Mutating an antibody Fv against a bAvd-like protein

The target is a bAvd-like domain-containing protein from Eubacteriales, or possibly one domain of it: MQQEKFKVIGYIRNLINNVDKNLENFPKKDIEIKNRIRNSSYDLLELAYEANTTEDDGIKISIINKCIAKAKIIDFLVNLSYEKQIINNKRYIKFGESIDEIIKYLVGWKKSIKNQ

We start from an antibody Fv with a heavy chain (HC) and a light chain (LC), each numbered sequentially: VH: QVQLVQSGAEVKKPGSSVKVSCKASGGTFSFFSISWVRQAPGQGLEWMGWILAVDGTTNYAQKFQGRVIITADESSNTAYMELNSLKSEDTAVYYCAKFMRIRYDSSGPTSSVAWGIWGQGTMVTVSS VL: DIVLTQTPLSLPVSLGDQASISCRSSQSDLDDDDFILRHWYLQKPGQSPKLLIYKASNRFSGVPDRFSGSGSGTDFTLKISRVEAEDLGVYFCSQLGDDPIETFGAGTKLELK

The site is a mostly helical target surface between Lys72 and Asp100. All structures and outcomes here come from computation, and none has been confirmed by experiment. Each mutant is compared with the parent sequence, the best design so far. At the outset, that sequence has no reliably predicted position on the target.

Is HC Asp105Ser/Ser111Tyr with LC Ile36Phe better, worse or the same as the parent sequence? About the same, by prediction. Removing a charge and adding aromatic rings leaves the placement uncertain, so the starting design stays.

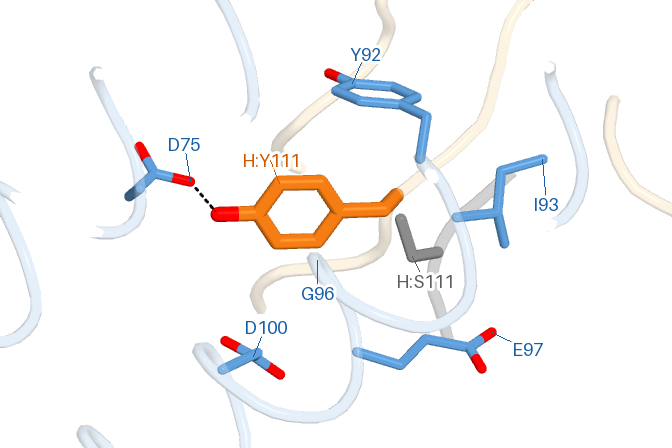
HC Ser111Tyr, with the old side chain gray, the new one orange, and target residues including Tyr92, Ile93 and Glu97 blue. Only one of the repeated predictions is pictured each time, with dashes for its possible hydrogen bonds; the text follows the consensus of the predictions, so the two can differ.

How would you describe the impact of HC Val113Tyr on predicted binding? Negative, most likely. Neither version docks convincingly, so contacts cannot tell us why.

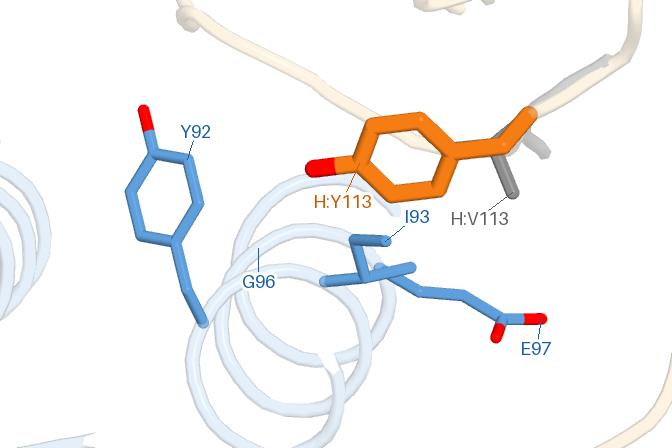
HC Val113Tyr near target Tyr92 and Ile93, with the old binder overlaid on the new pose.

Does HC Ser33Thr/Leu52Lys/Ser111Ile outperform the parent sequence? Yes, it is predicted to, and a definite pose emerges. In CDR-H3, Ile111 lies against target Tyr92, Ile93 and Gly96, a plausible home for a hydrophobic side chain. HC Lys52 rests on target Gln85, which HC Thr33 grazes. We cannot divide the credit, and all three mutations carry forward.

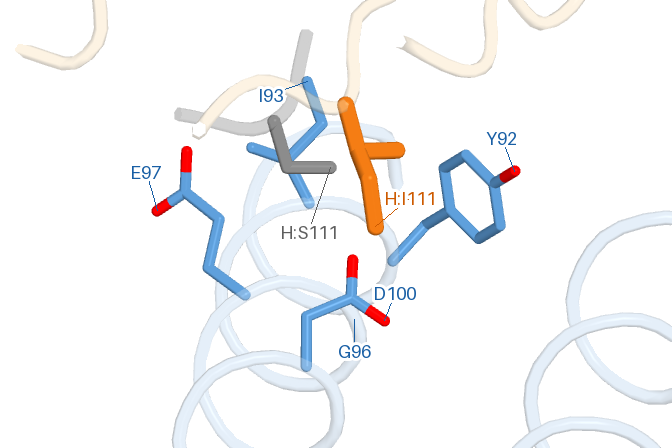
HC Ser111Ile with target Tyr92, Ile93 and Gly96.

Does LC Asp29Leu compromise recognition of the target? No, modelled recognition is about the same. Neither side chain makes lasting contact from this CDR-L1 position. Hydrogen bonds appear elsewhere, to target Gln85 and Asn89, but bring no clear benefit, and the mutation is dropped.

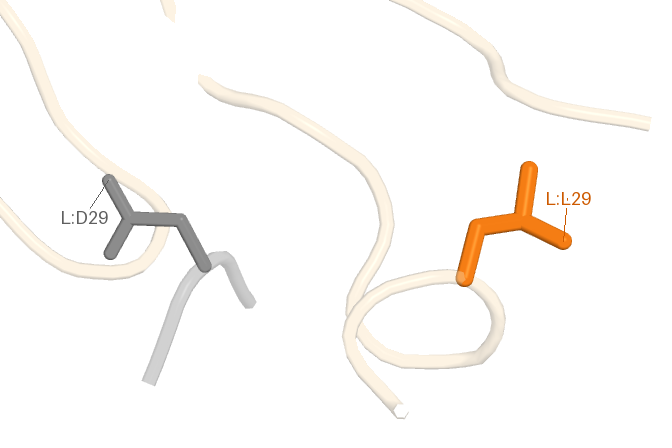
LC Asp29Leu, with the old binder overlaid on the new pose and no target residue close enough to draw.

Does LC Phe35Asp hurt binding? Yes, it is expected to. The CDR-L1 ring covers target Asn89, Lys90 and Ile93, and with aspartate the pose becomes uncertain. A short, charged group probably cannot replace that broad nonpolar surface.

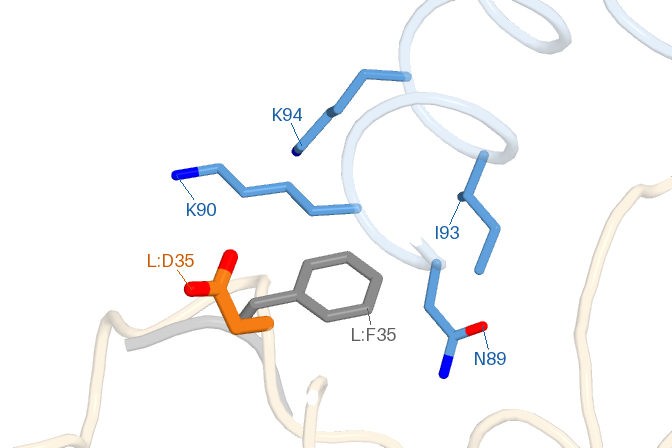
LC Phe35Asp overlaid on the earlier pose, beside target Asn89, Lys90 and Ile93.

Is LC Gly97Asp better, worse or the same? Far better, in the prediction, and it joins the parent sequence. The glycine backbone in CDR-L3 hydrogen-bonds to target Asn89, whereas aspartate has no consistent partner. Elsewhere, HC Arg101 gains a hydrogen bond to target Tyr92 and HC Pro109 settles against target Gly96 and Ile99, while packing at target Glu83 and Gln85 recedes. The benefit therefore seems indirect, perhaps a shift in how the Fv sits.

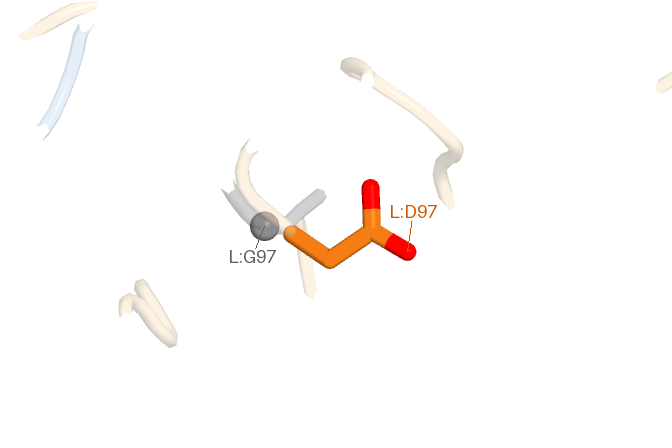
LC Gly97Asp, with no target residue near enough to show.

What impact would you expect from HC Arg101Tyr with LC Asp33Tyr/Phe35Trp? A strongly negative one, the prediction says. HC Arg101 lies against target Tyr82 and Tyr92, hydrogen-bonds to the latter and forms a salt bridge with target Glu83. The LC Asp33 backbone bonds to target Lys90, which LC Phe35 also touches. The mutant has no dependable pose. Losing the positive charge may matter, but so may either LC mutation.

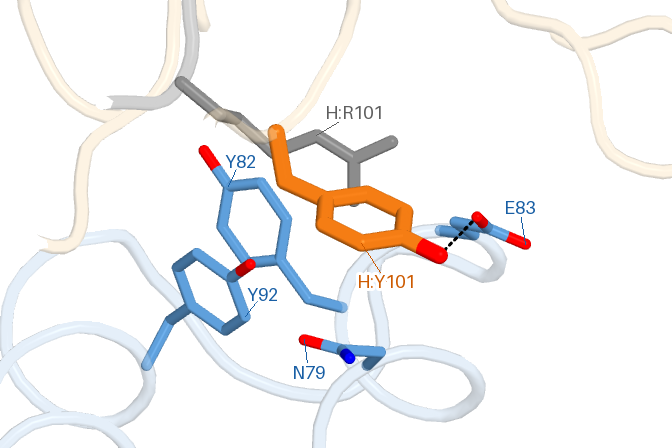
HC Arg101Tyr with target Tyr82, Glu83 and Tyr92.

Does HC Arg101Trp/Ser112Leu/Val113Phe outperform the parent sequence? No, it is computed to fall far short. The arginine goes, and bulk arrives where HC Ser112 and Val113 only brush the surface around target Ile93. Either the missing salt bridge or crowding could explain why the placement turns uncertain.

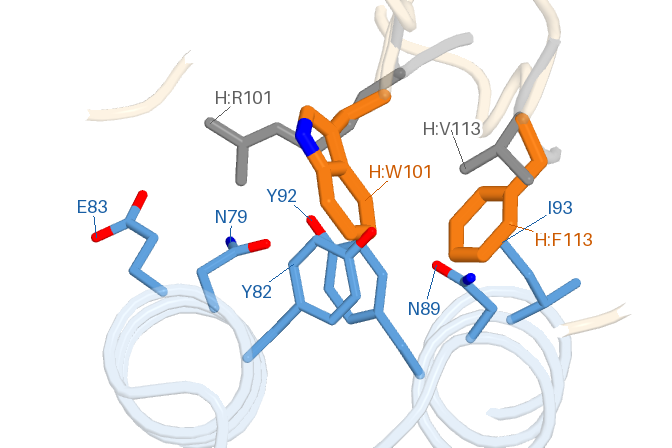
HC Arg101Trp/Val113Phe overlaid on the earlier pose, near target Tyr82, Glu83, Tyr92 and Ile93.

Does HC Pro109Val compromise recognition? Yes, predicted recognition suffers. Proline fits against target Gly96, Ile99 and Asp100, while valine merely skims the helix from target Glu97 to Lys104. HC Arg101 and Thr110 lose their hydrogen bonds to target Tyr92, and new salt bridges from HC Arg103 do not compensate. Proline's rigid ring may hold CDR-H3 in shape.

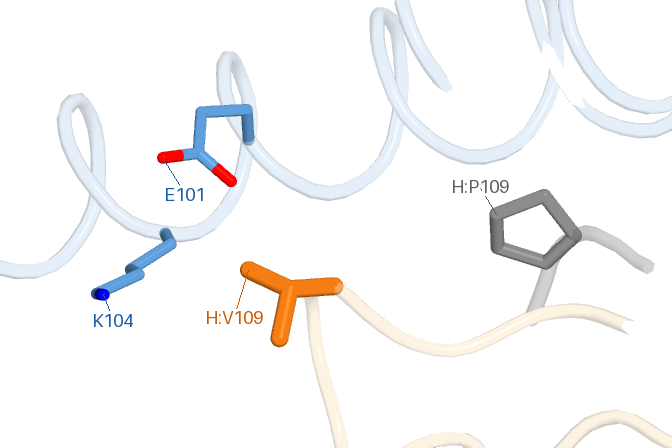
HC Pro109Val near target Glu101 and Lys104, with the old binder overlaid on the new pose.

Does HC Ile111Gln hurt binding? Yes, badly, as modelled. Isoleucine now leans on target Glu97 and Asp100. Glutamine keeps those contacts and even hydrogen-bonds to that aspartate, but HC Arg101 loses its salt bridge and HC Pro109 its packing against target Gly96. The cost apparently lies in disturbing the rest of the loop.

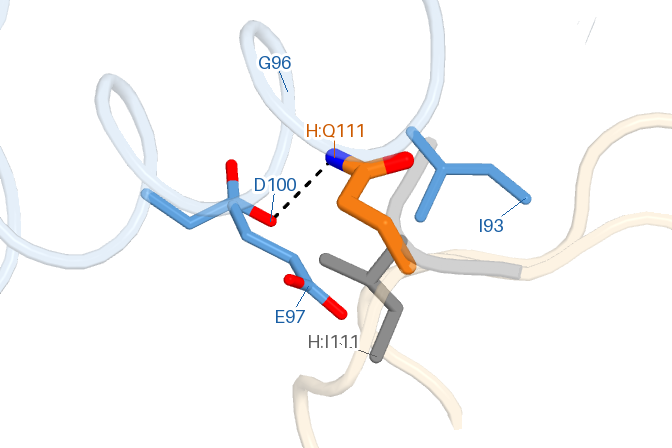
HC Ile111Gln with target Gly96, Glu97 and Asp100.

Is HC Val54Phe/Phe99Arg/Ile111Ser better, worse or the same? Far worse, by prediction. HC Val54 hardly reaches target Gln85, but HC Phe99 presses on target Asn89, and HC Ile111 on target Glu97 and Asp100. Making both packing residues polar could explain the loss of a clear pose, though no mutation is tested alone.

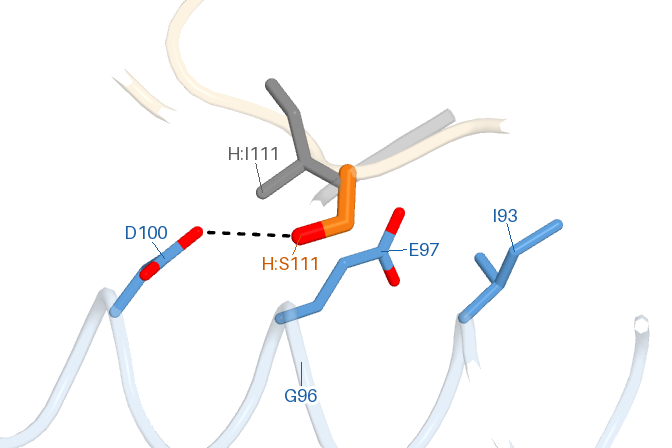
HC Ile111Ser with target Ile93, Gly96, Glu97 and Asp100.

How would you describe the impact of LC Asp98His on predicted binding? Very negative, most likely. This CDR-L3 aspartate hydrogen-bonds with target Asn88 and Asn89, including the latter's backbone, whereas histidine keeps only a faint touch there. A carboxylate probably suits these hydrogen-bond donors better than a largely neutral ring.

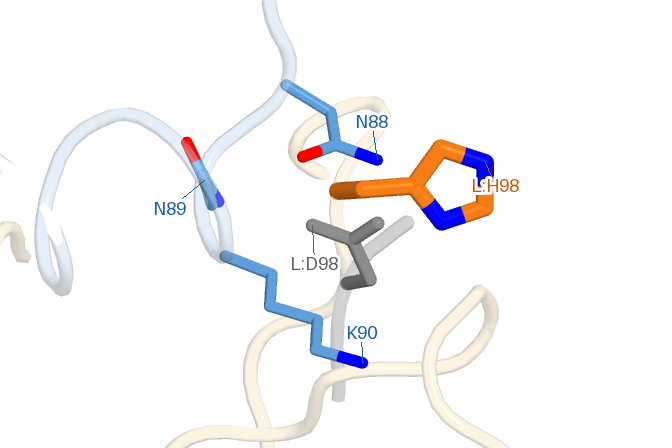
LC Asp98His with target Asn88, Asn89 and Lys90.

Does HC Val113Gln outperform the parent sequence? No, it is predicted to do far worse. Valine only lightly touches target Tyr82, Asn89 and Ile93, which hardly explains why the pose becomes unreliable. Since tyrosine also fares poorly, this position may need something small and nonpolar.

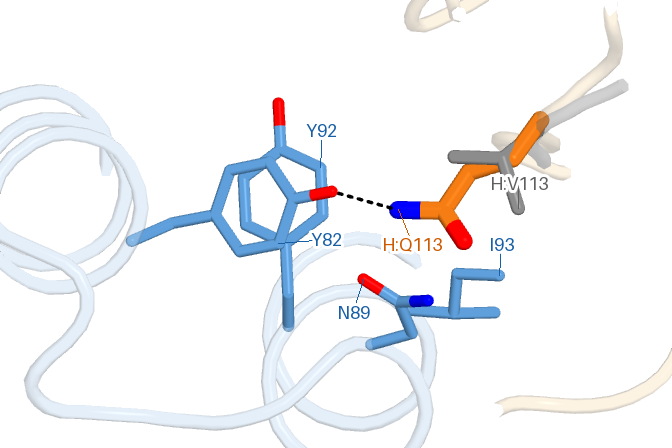
HC Val113Gln with target Tyr82, Asn89, Tyr92 and Ile93.

Does HC Tyr104Lys compromise recognition? No, modelled recognition improves, and the mutation is kept. Tyrosine has no stable contact, while lysine reaches from CDR-H3 to form a salt bridge with target Asp100. Its flexible, positive side chain seems well matched to this acidic stretch of helix.

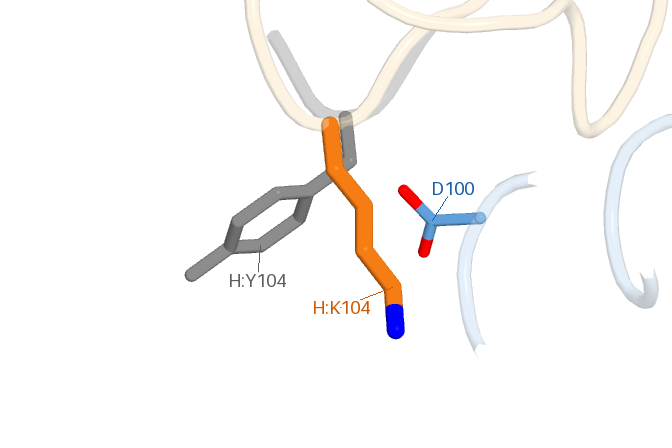
HC Tyr104Lys with target Asp100.

Does HC Ile111Asn hurt binding? Yes, the predicted loss is large. Isoleucine rests on target Glu97, whereas asparagine meets target Tyr92 and hydrogen-bonds to target Asp75. HC Arg101 loses its bond to that tyrosine, and HC Pro109 its fit against target Gly96. As with glutamine, a new polar contact seems to cost the loop its arrangement.

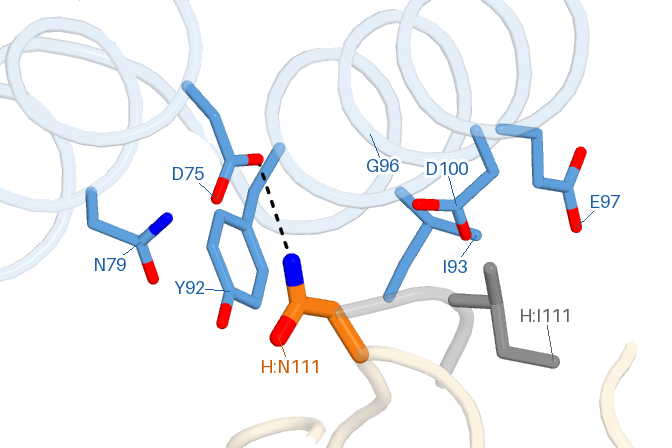
HC Ile111Asn with target Asp75, Tyr92 and Glu97.

Is LC Asp98Glu better, worse or the same? Better, as computed, so it enters the parent sequence. Glutamate preserves aspartate's hydrogen bonding to target Asn89, adds a bond to the target Lys90 backbone, and nestles against target Asn88 and Asn89. The extra methylene probably gives the same charge a better reach.

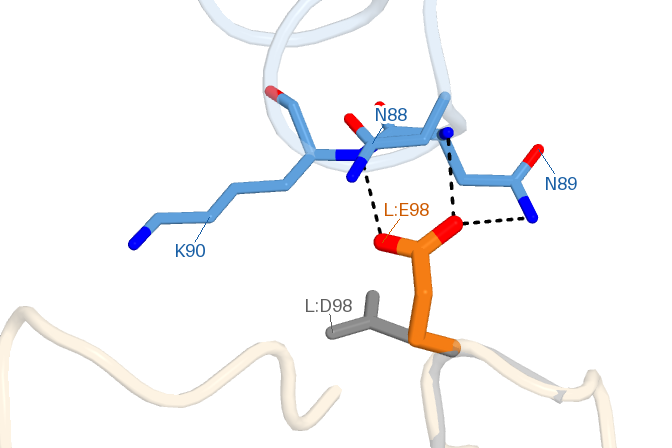
LC Asp98Glu near target Asn88, Asn89 and Lys90, with the old binder overlaid on the new pose.

What is the impact of LC Leu37Lys on predicted binding? Negative, most likely. Leucine in CDR-L1 grazes target Ile93, and lysine also approaches target Glu97 without forming a salt bridge. HC Ile111 loses its packing on that glutamate, and LC Asp32 its backbone bond to target Lys90. An unpaired charge may be unsettling the interface.

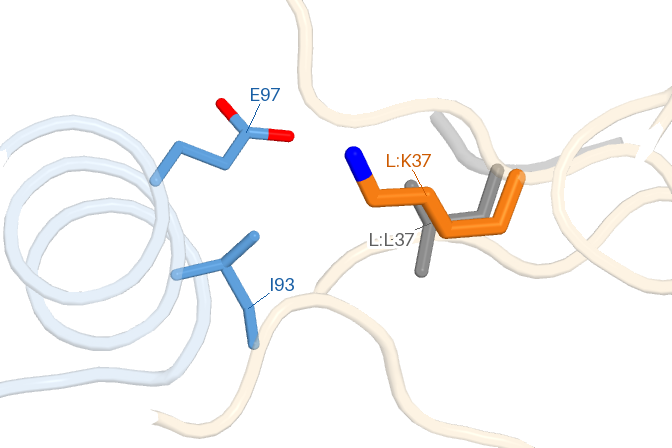
LC Leu37Lys with target Ile93 and Glu97.

The best design overall carries HC Ser33Thr/Leu52Lys/Tyr104Lys/Ser111Ile and LC Gly97Asp/Asp98Glu. It has a confidently modelled interface and is predicted to bind far better than the start: VH: QVQLVQSGAEVKKPGSSVKVSCKASGGTFSFFTISWVRQAPGQGLEWMGWIKAVDGTTNYAQKFQGRVIITADESSNTAYMELNSLKSEDTAVYYCAKFMRIRKDSSGPTISVAWGIWGQGTMVTVSS VL: DIVLTQTPLSLPVSLGDQASISCRSSQSDLDDDDFILRHWYLQKPGQSPKLLIYKASNRFSGVPDRFSGSGSGTDFTLKISRVEAEDLGVYFCSQLDEDPIETFGAGTKLELK

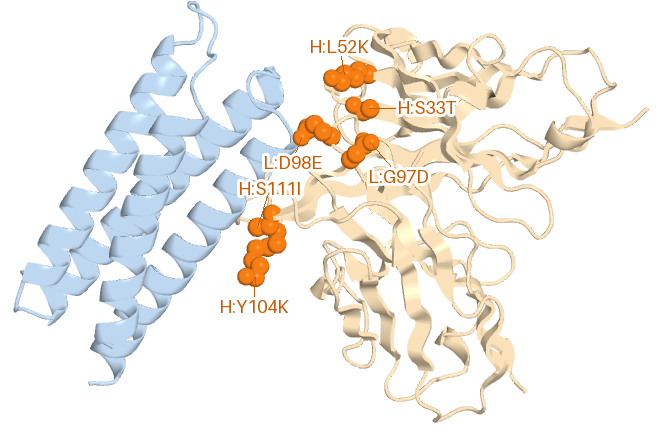
The final complex, with the target pale blue, the binder pale orange and side chains that differ from the start as orange spheres.

So what does this target want? In CDR-H3, the predictions favor positive side chains with acidic partners: HC Arg101 at target Glu83, lying against target Tyr82 and Tyr92, and HC Lys104 at target Asp100. They favor nonpolar HC Pro109, Ile111 and Val113 along the helix from target Ile93 to Asp100, with HC Thr110 hydrogen-bonding to target Tyr92. Around target Asn89 and Lys90, they favor the rings of LC Phe35 and HC Phe99 and the long carboxylate of LC Glu98, while LC Asp97 appears to help indirectly. HC Lys52 bonds to target Gln85, and LC Lys55 pairs with target Glu97.

And what should we avoid? The predictions argue against polar amides at HC 111, larger side chains at HC 113, lysine at LC 37, and giving up the proline at HC 109, the ring at LC 35 or the acid at LC 98. They also discourage aromatics at HC 101, though these appear only alongside other mutations. A new hydrogen bond is worth little in these models if existing contacts are lost to make it.